# Mutations in an antibody Fv against the transcriptional regulator YdaS

The starting design was an antibody Fv modelled against YdaS, a Cro-superfamily DNA-binding transcriptional regulator from Hyphomicrobiales.

Target sequence: MENRDASLVSAIDRIGSAAKLATLVGVSPQALSQWRRVPPLRVLDVERVTGVPRHELRPDLYPAPCVPAPTEEAAA

Starting design: VH: QVQLVQSGAEVKKPGASVKVSCKASGYTSTRYAIHWVRQAPGQGLEWMGYIDFLTGETEYNQKFKDRVTMTRDTSTSTVYMELSSLRSEDTAVYYCARQELLGYSIDYWGQGTLVTVSS VL: DVVMTQSPLSLPVTLGQPASISCRSSQSYPPSVMLPRFHWFQQRPGQSPRRLIYKASTRASGVPDRFSGSGSGTDFTLKISRVEAEDVGVYYCSQNLDGLITFGGGTKVEIK

A model of the two together, with the target as the first chain:
Amino acid sequence: MENRDASLVSAIDRIGSAAKLATLVGVSPQALSQWRRVPPLRVLDVERVTGVPRHELRPDLYPAPCVPAPTEEAAA
Amino acid sequence: QVQLVQSGAEVKKPGASVKVSCKASGYTSTRYAIHWVRQAPGQGLEWMGYIDFLTGETEYNQKFKDRVTMTRDTSTSTVYMELSSLRSEDTAVYYCARQELLGYSIDYWGQGTLVTVSS
Amino acid sequence: DVVMTQSPLSLPVTLGQPASISCRSSQSYPPSVMLPRFHWFQQRPGQSPRRLIYKASTRASGVPDRFSGSGSGTDFTLKISRVEAEDVGVYYCSQNLDGLITFGGGTKVEIK
């Protein structure tokens, strides 16, 4: 298995398992097992279910916020 | 206005490849994916895959993953879909369609490109 | 794999009368997963598809309020309260689960 991005590992850890994350975002466990990092069209769903911010999941697609982020209450 | 303008109709022989272009204009955001969807004559819609415009990342329908390649040219705001090893059942209208990364669905479709594969 | 089954396949209607189109998913997902990923598209004769309803019940910009979407679980419905001549065409449901978009087989609406 190739290196998984740290943010994806963190997202999986917050949920407890890759299989559970797959169910929560509506993908098969097999599809998720191929992810090295969160695919572009999956970022918002992974953020919603895990609390990992979009700019940590894919900083190349979502720059860090310039205003108080929704994760402030979760991360404090 | 958002527009997706596709290349013209193509006639191909079995075993050949076709490359269809889709040029995007009228966008205020660069954060979008382009889906490709085909429709055989008298048939429904069949999703082929998407390409993320900014990164070039793709996810393909398993049915096509060995024959389809999607690429993009950021300097011309154009995406391409190439389908190889063409067969007669690949005769269809091929559409490109946009989904914003913050959106939930395809919101705009190109005009379609008829690809005819005839022996 | 998820299969989206539409019914009826053909729907002849009289102008001014209501029409109802059903779409059933072969797989059940929680509402928080399925509802944002369920959509309806309209394809008029000779035209490209266009977005009609997204997130199960939200009308797209420019879509008249005679169109409405509803449903949950595996069963979704598109209703046209009063069919007009411009509503002729094929209607497709869709979902984008499991990384892919799956379309229903289509429902052809025509004026009888």

Binder residues carry H: for the heavy chain or L: for the light chain, and target residues have no prefix. Numbering is sequential along each chain.

The heavy chain lay over two target loop segments, P39 to L41 and D60 to Y62, with H:E57 forming salt bridges to R37 and R58. CDR-L3 ran along G26 to S28, while L:R37 paired with D45 close to the like charges of R42 and R48. All structures and outcomes here came from computation, not measurement.

## L:G99→D

There was reason to expect that L:G99→D made binding stronger. In CDR-L3, the glycine had only grazed R42, and the aspartate made no lasting contact, but neighbouring L:L100 now packed against R42. Replacing a flexible glycine may have settled the loop, and a negative charge may have suited this arginine-rich surface. The mutation was kept.

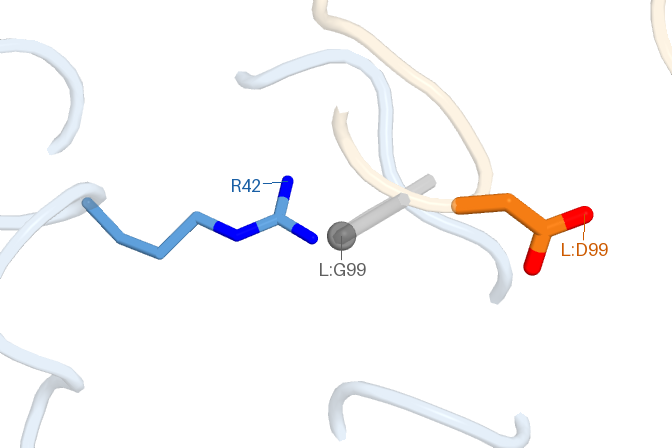
L:G99→D near R42, with the old residue in gray, the new in orange and the target's in blue. In every panel, a dashed line is a polar contact in that particular model; the text counts only contacts that most of the models share.

## L:Y29→F

After L:Y29→F, the binder was predicted to hold the target more loosely than the best design so far. The CDR-L1 tyrosine had rested on G26, whereas phenylalanine found no steady partner, although H:L101 gained contact with P40. The hydroxyl may have helped position the ring. Tyrosine stayed.

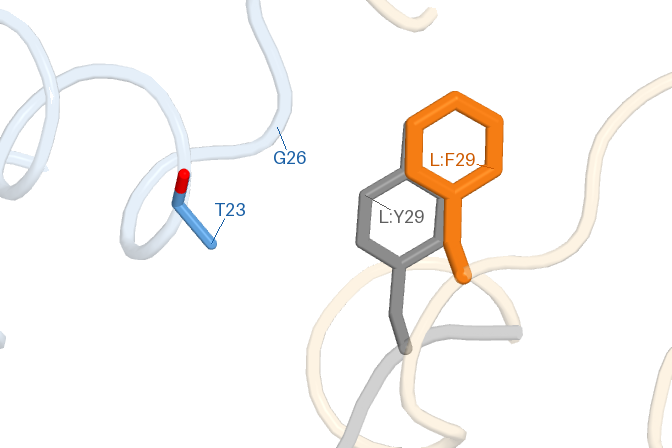
L:Y29→F beside T23 and G26.

## H:A33→Y

Predicted binding after H:A33→Y was far worse than that of the best design so far. This CDR-H1 alanine had sat against L41, and with tyrosine the binder could not be placed reliably. The ring was probably too large for a space that suited a methyl group. The mutation was dropped.

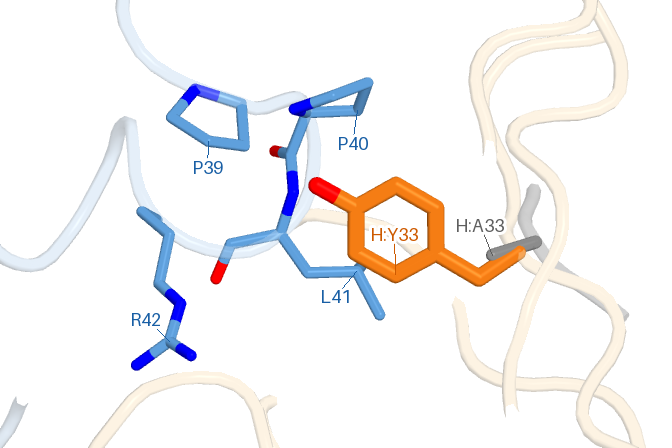
H:A33→Y laid onto the earlier design's pose, with P39, P40, L41 and R42.

## H:L54→V

When H:L54→V was tried, modelled binding held steady. Both side chains touched L61 from CDR-H2, suggesting that a shorter hydrophobic group sufficed. H:Y50 gained a hydrogen bond to the L41 backbone and CDR-L3 added packing against V25 and G26, without net benefit. Leucine was retained.

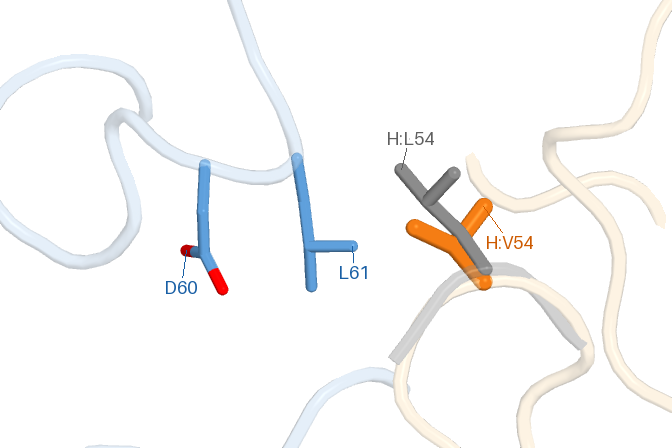
H:L54→V beside D60 and L61.

## H:Y50→F

H:Y50→F was expected to make binding weaker. The CDR-H2 ring still met L41, but nearby H:E59 lost its salt bridge to R42. The hydroxyl may therefore have helped organise this part of the interface. The mutation was discarded.

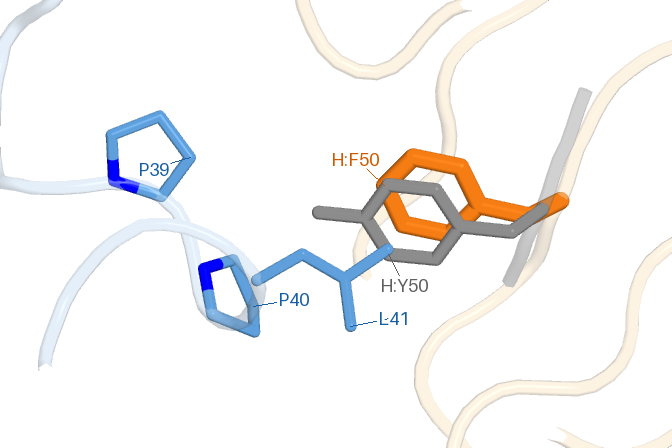
H:Y50→F with P39, P40 and L41.

## L:N96→G

After L:N96→G, the binder was predicted to grip the target more tightly than the best design so far. Neither residue at this CDR-L3 position made steady target contact. Elsewhere, H:Y50 gained a hydrogen bond to the L41 backbone, H:E59 packed against R42, and H:Y104 reached L44. Removing the side chain may have let the adjoining loops seat better. Glycine was carried forward.

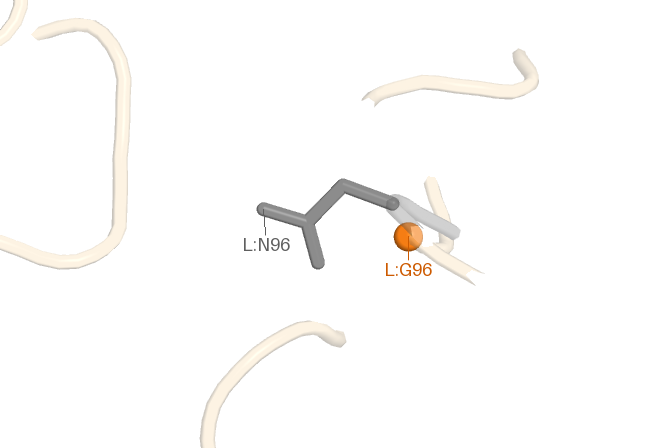
L:N96→G, with no target residue near enough to be drawn.

## H:E59→A

Computed binding after H:E59→A was far worse than that of the best design so far. The CDR-H2 glutamate had lain against P39 and R42 and formed a salt bridge with the latter, while alanine held neither. The H:Y50 hydrogen bond also went, as did the contacts of H:Y104 with L44 and L:L100 with L41. Both reach and charge probably mattered, and glutamate stayed.

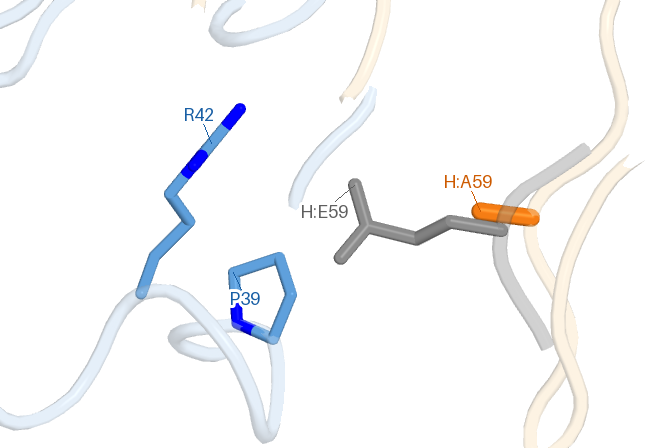
H:E59→A beside P39 and R42.

## H:A33→N

When H:A33→N was tried, modelled binding dropped sharply. Alanine's packing against L41 gave way to a complex with no dependable arrangement. Together with the tyrosine result, this suggested a tight site where even a modestly larger, polar side chain fitted poorly. Alanine was retained.

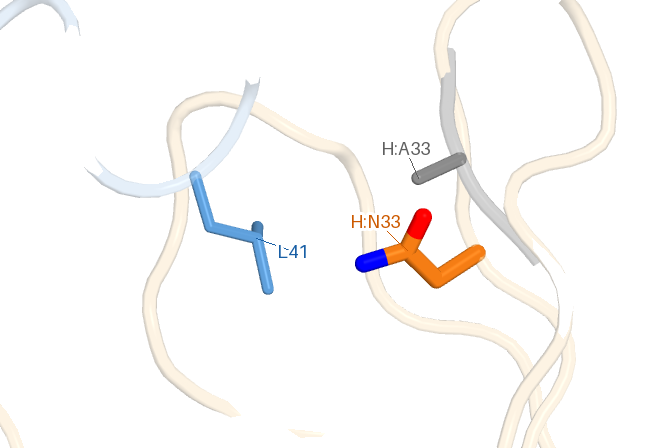
H:A33→N next to L41.

## H:T55→V

There was reason to expect that H:T55→V made binding neither stronger nor weaker. The CDR-H2 threonine had skimmed P40, R58, D60 and L61, and the more hydrophobic valine settled against D60 and L61. Other packing appeared too, but losing the H:Y50 hydrogen bond and the packing of H:E59 against R42 may have offset the gains. Threonine stayed.

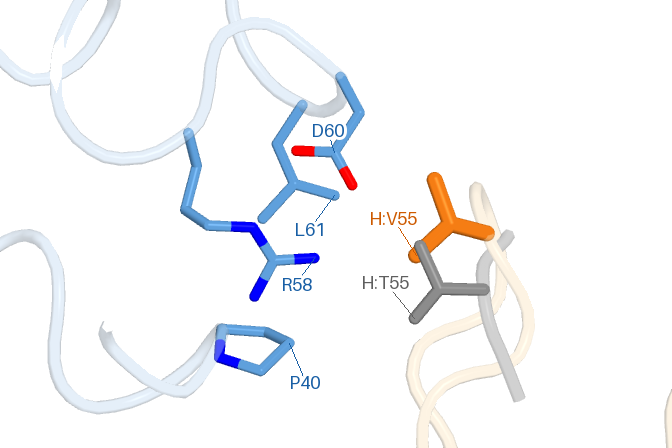
H:T55→V among P40, R58, D60 and L61.

## L:P36→S

After L:P36→S, the binder was predicted to hold on more tightly than the best design so far. The CDR-L1 proline had brushed R48, and serine only brushed D45 and R48. The other change, L:R37 approaching the like-charged R42, would ordinarily be unfavourable, so the contacts did not explain the gain. The mutation was kept.

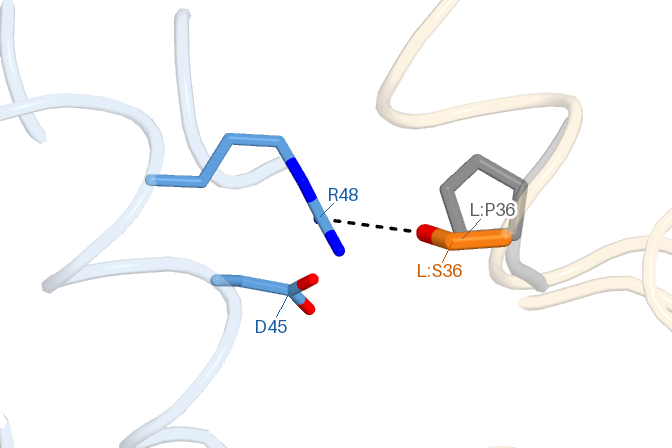
L:P36→S near D45 and R48.

## H:D52→V

Predicted binding after H:D52→V was on par with that of the best design so far. Both residues met P40 from CDR-H2, so that contact apparently needed no charge. H:L101 gained packing against P40 and L41, and H:R31 against Y62. This perhaps balanced the loss of the H:Y50 hydrogen bond and of H:E59's P39 contact and R42 salt bridge. Aspartate was retained.

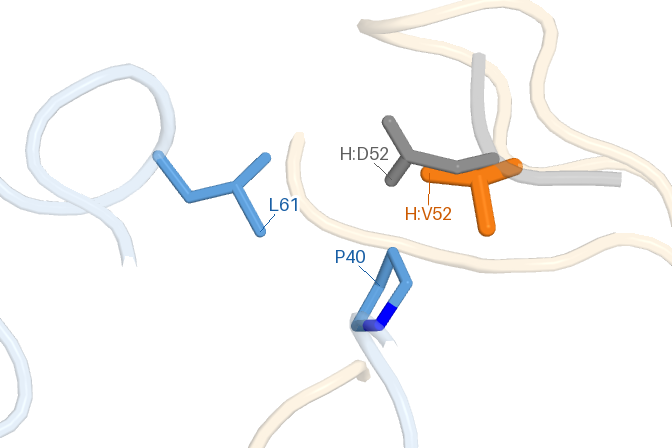
H:D52→V with P40 and L61.

## H:R31→E

When H:R31→E was tried, modelled binding fell steeply. The CDR-H1 arginine had hydrogen-bonded to the L61 backbone and lain along L61 and P63, whereas glutamate left the binder's placement uncertain. A carboxylate cannot donate a hydrogen bond, and nearby D60 may have repelled it. The mutation was dropped.

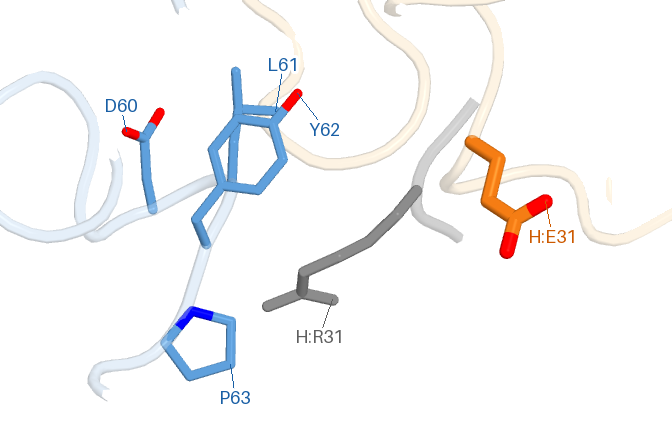
H:R31→E beside D60, L61, Y62 and P63.

## H:R31→K

H:R31→K was expected to make binding much weaker. Lysine preserved the charge and the bond to the L61 backbone but lost the packing against L61 and P63, and the H:Y50 hydrogen bond disappeared too. Positive charge alone thus seemed insufficient, and arginine's broad, flat guanidinium group probably supplied the fit. Arginine stayed.

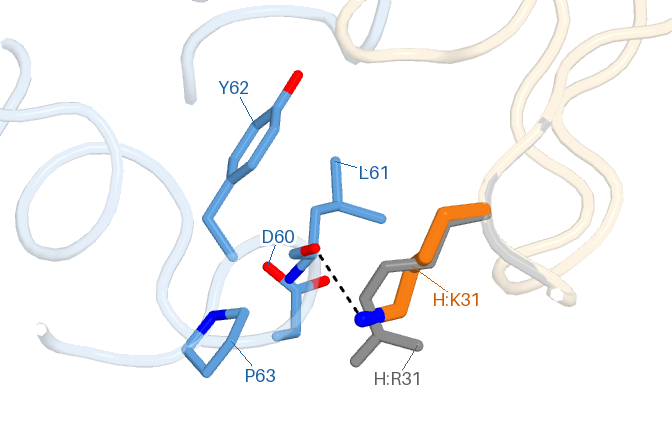
H:R31→K beside D60, L61, Y62 and P63.

## H:Q99→A

After H:Q99→A, the binder was predicted to hold the target far more loosely than the best design so far. The CDR-H3 glutamine had pressed against L41, and with alanine no trustworthy bound arrangement emerged. Shortening the side chain may have removed one wall of the pocket around L41. Glutamine was retained.

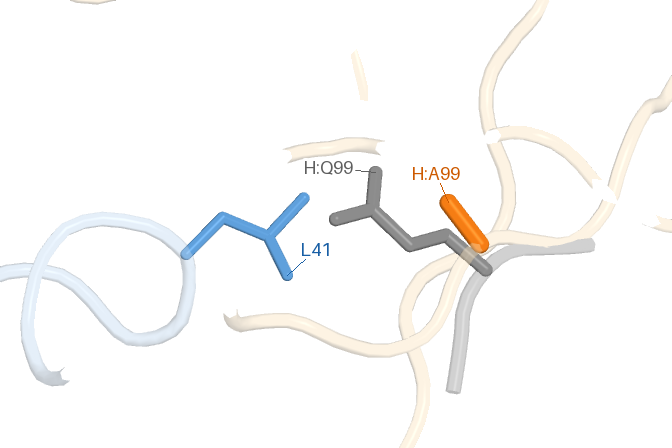
H:Q99→A laid onto the earlier design's pose, with L41.

## H:Y50→L

Computed binding after H:Y50→L was worse than that of the best design so far. Tyrosine had both packed against L41 and hydrogen-bonded to its backbone, while leucine hardly reached it. H:L101 gained packing against L41 but lost it against Y62, and H:L54 came off L61. Hydrophobicity alone appeared not to replace the ring and hydroxyl, and the mutation was discarded.

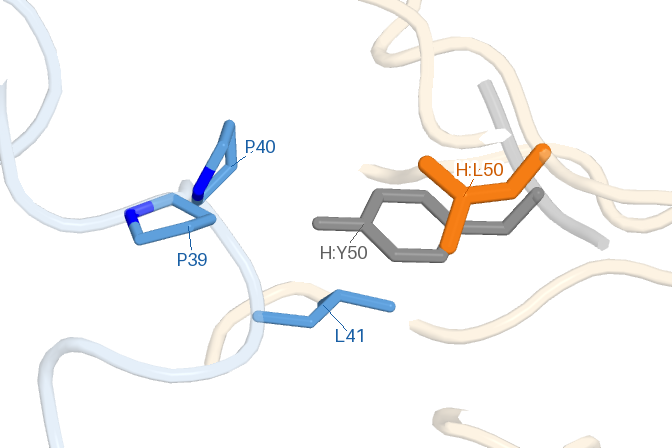
H:Y50→L with P39, P40 and L41.

## H:Y50→E

When H:Y50→E was tried, modelled binding dropped greatly. In place of tyrosine's two-way hold on L41, there was no reliably placed complex. The loss was larger than with phenylalanine or leucine, plausibly because glutamate also put a charge against a hydrophobic side chain. Tyrosine stayed.

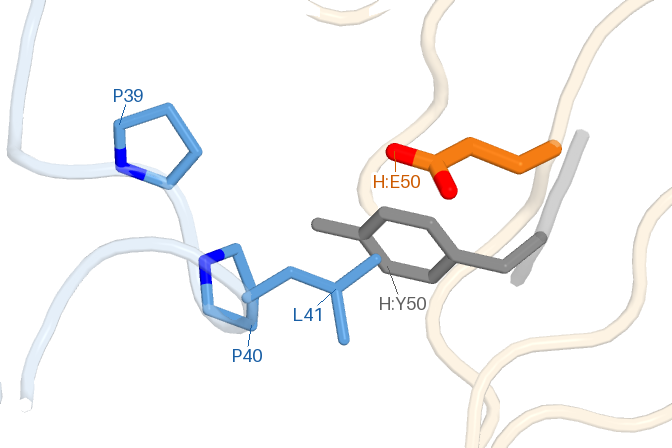
H:Y50→E with P39, P40 and L41.

## The design with L:P36→S, L:N96→G and L:G99→D

The best design overall carried these three light-chain mutations. It was predicted to bind far better than the starting design, and its interface was modelled with confidence.

Final design: VH: QVQLVQSGAEVKKPGASVKVSCKASGYTSTRYAIHWVRQAPGQGLEWMGYIDFLTGETEYNQKFKDRVTMTRDTSTSTVYMELSSLRSEDTAVYYCARQELLGYSIDYWGQGTLVTVSS VL: DVVMTQSPLSLPVTLGQPASISCRSSQSYPPSVMLSRFHWFQQRPGQSPRRLIYKASTRASGVPDRFSGSGSGTDFTLKISRVEAEDVGVYYCSQGLDDLITFGGGTKVEIK

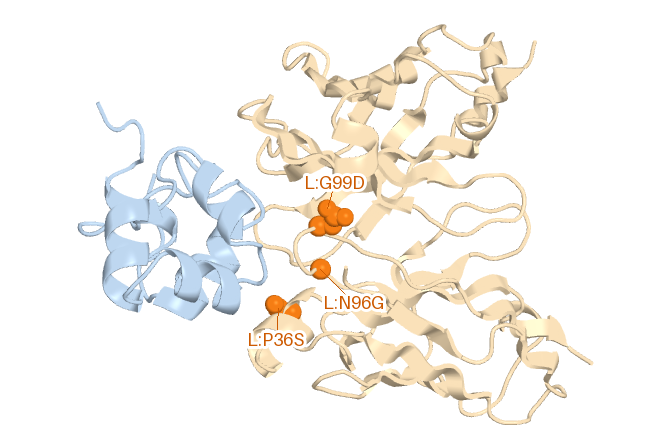
The whole final complex, with the target in pale blue, the binder in pale orange and the side chains that differ from the start as orange spheres.

## What the predictions favored against YdaS

The predictions favored a close-fitting pocket around L41: a small alanine at H:33, the longer glutamine at H:99, and tyrosine at H:50 with both ring and hydroxyl. Around it, they favored arginine specifically at H:31, against L61 and P63, and glutamate at H:59, against P39 and R42. H:E57 at R37 and R58, CDR-H3 at Y62 and L44, and L:D98 along the G26 to S28 backbone completed much of the interface, though these contacts were not tested by direct mutation.

The predicted gains came from light-chain positions with little direct contact, possibly through loop shape: serine at L:36, glycine at L:96 and aspartate at L:99. Valine was tolerated at H:52, H:54 or H:55 but added nothing. The changes to avoid were crowding, hollowing out or charging the L41 pocket, trimming H:E59, replacing H:R31 even with lysine, and removing the hydroxyl from H:Y50 or L:Y29.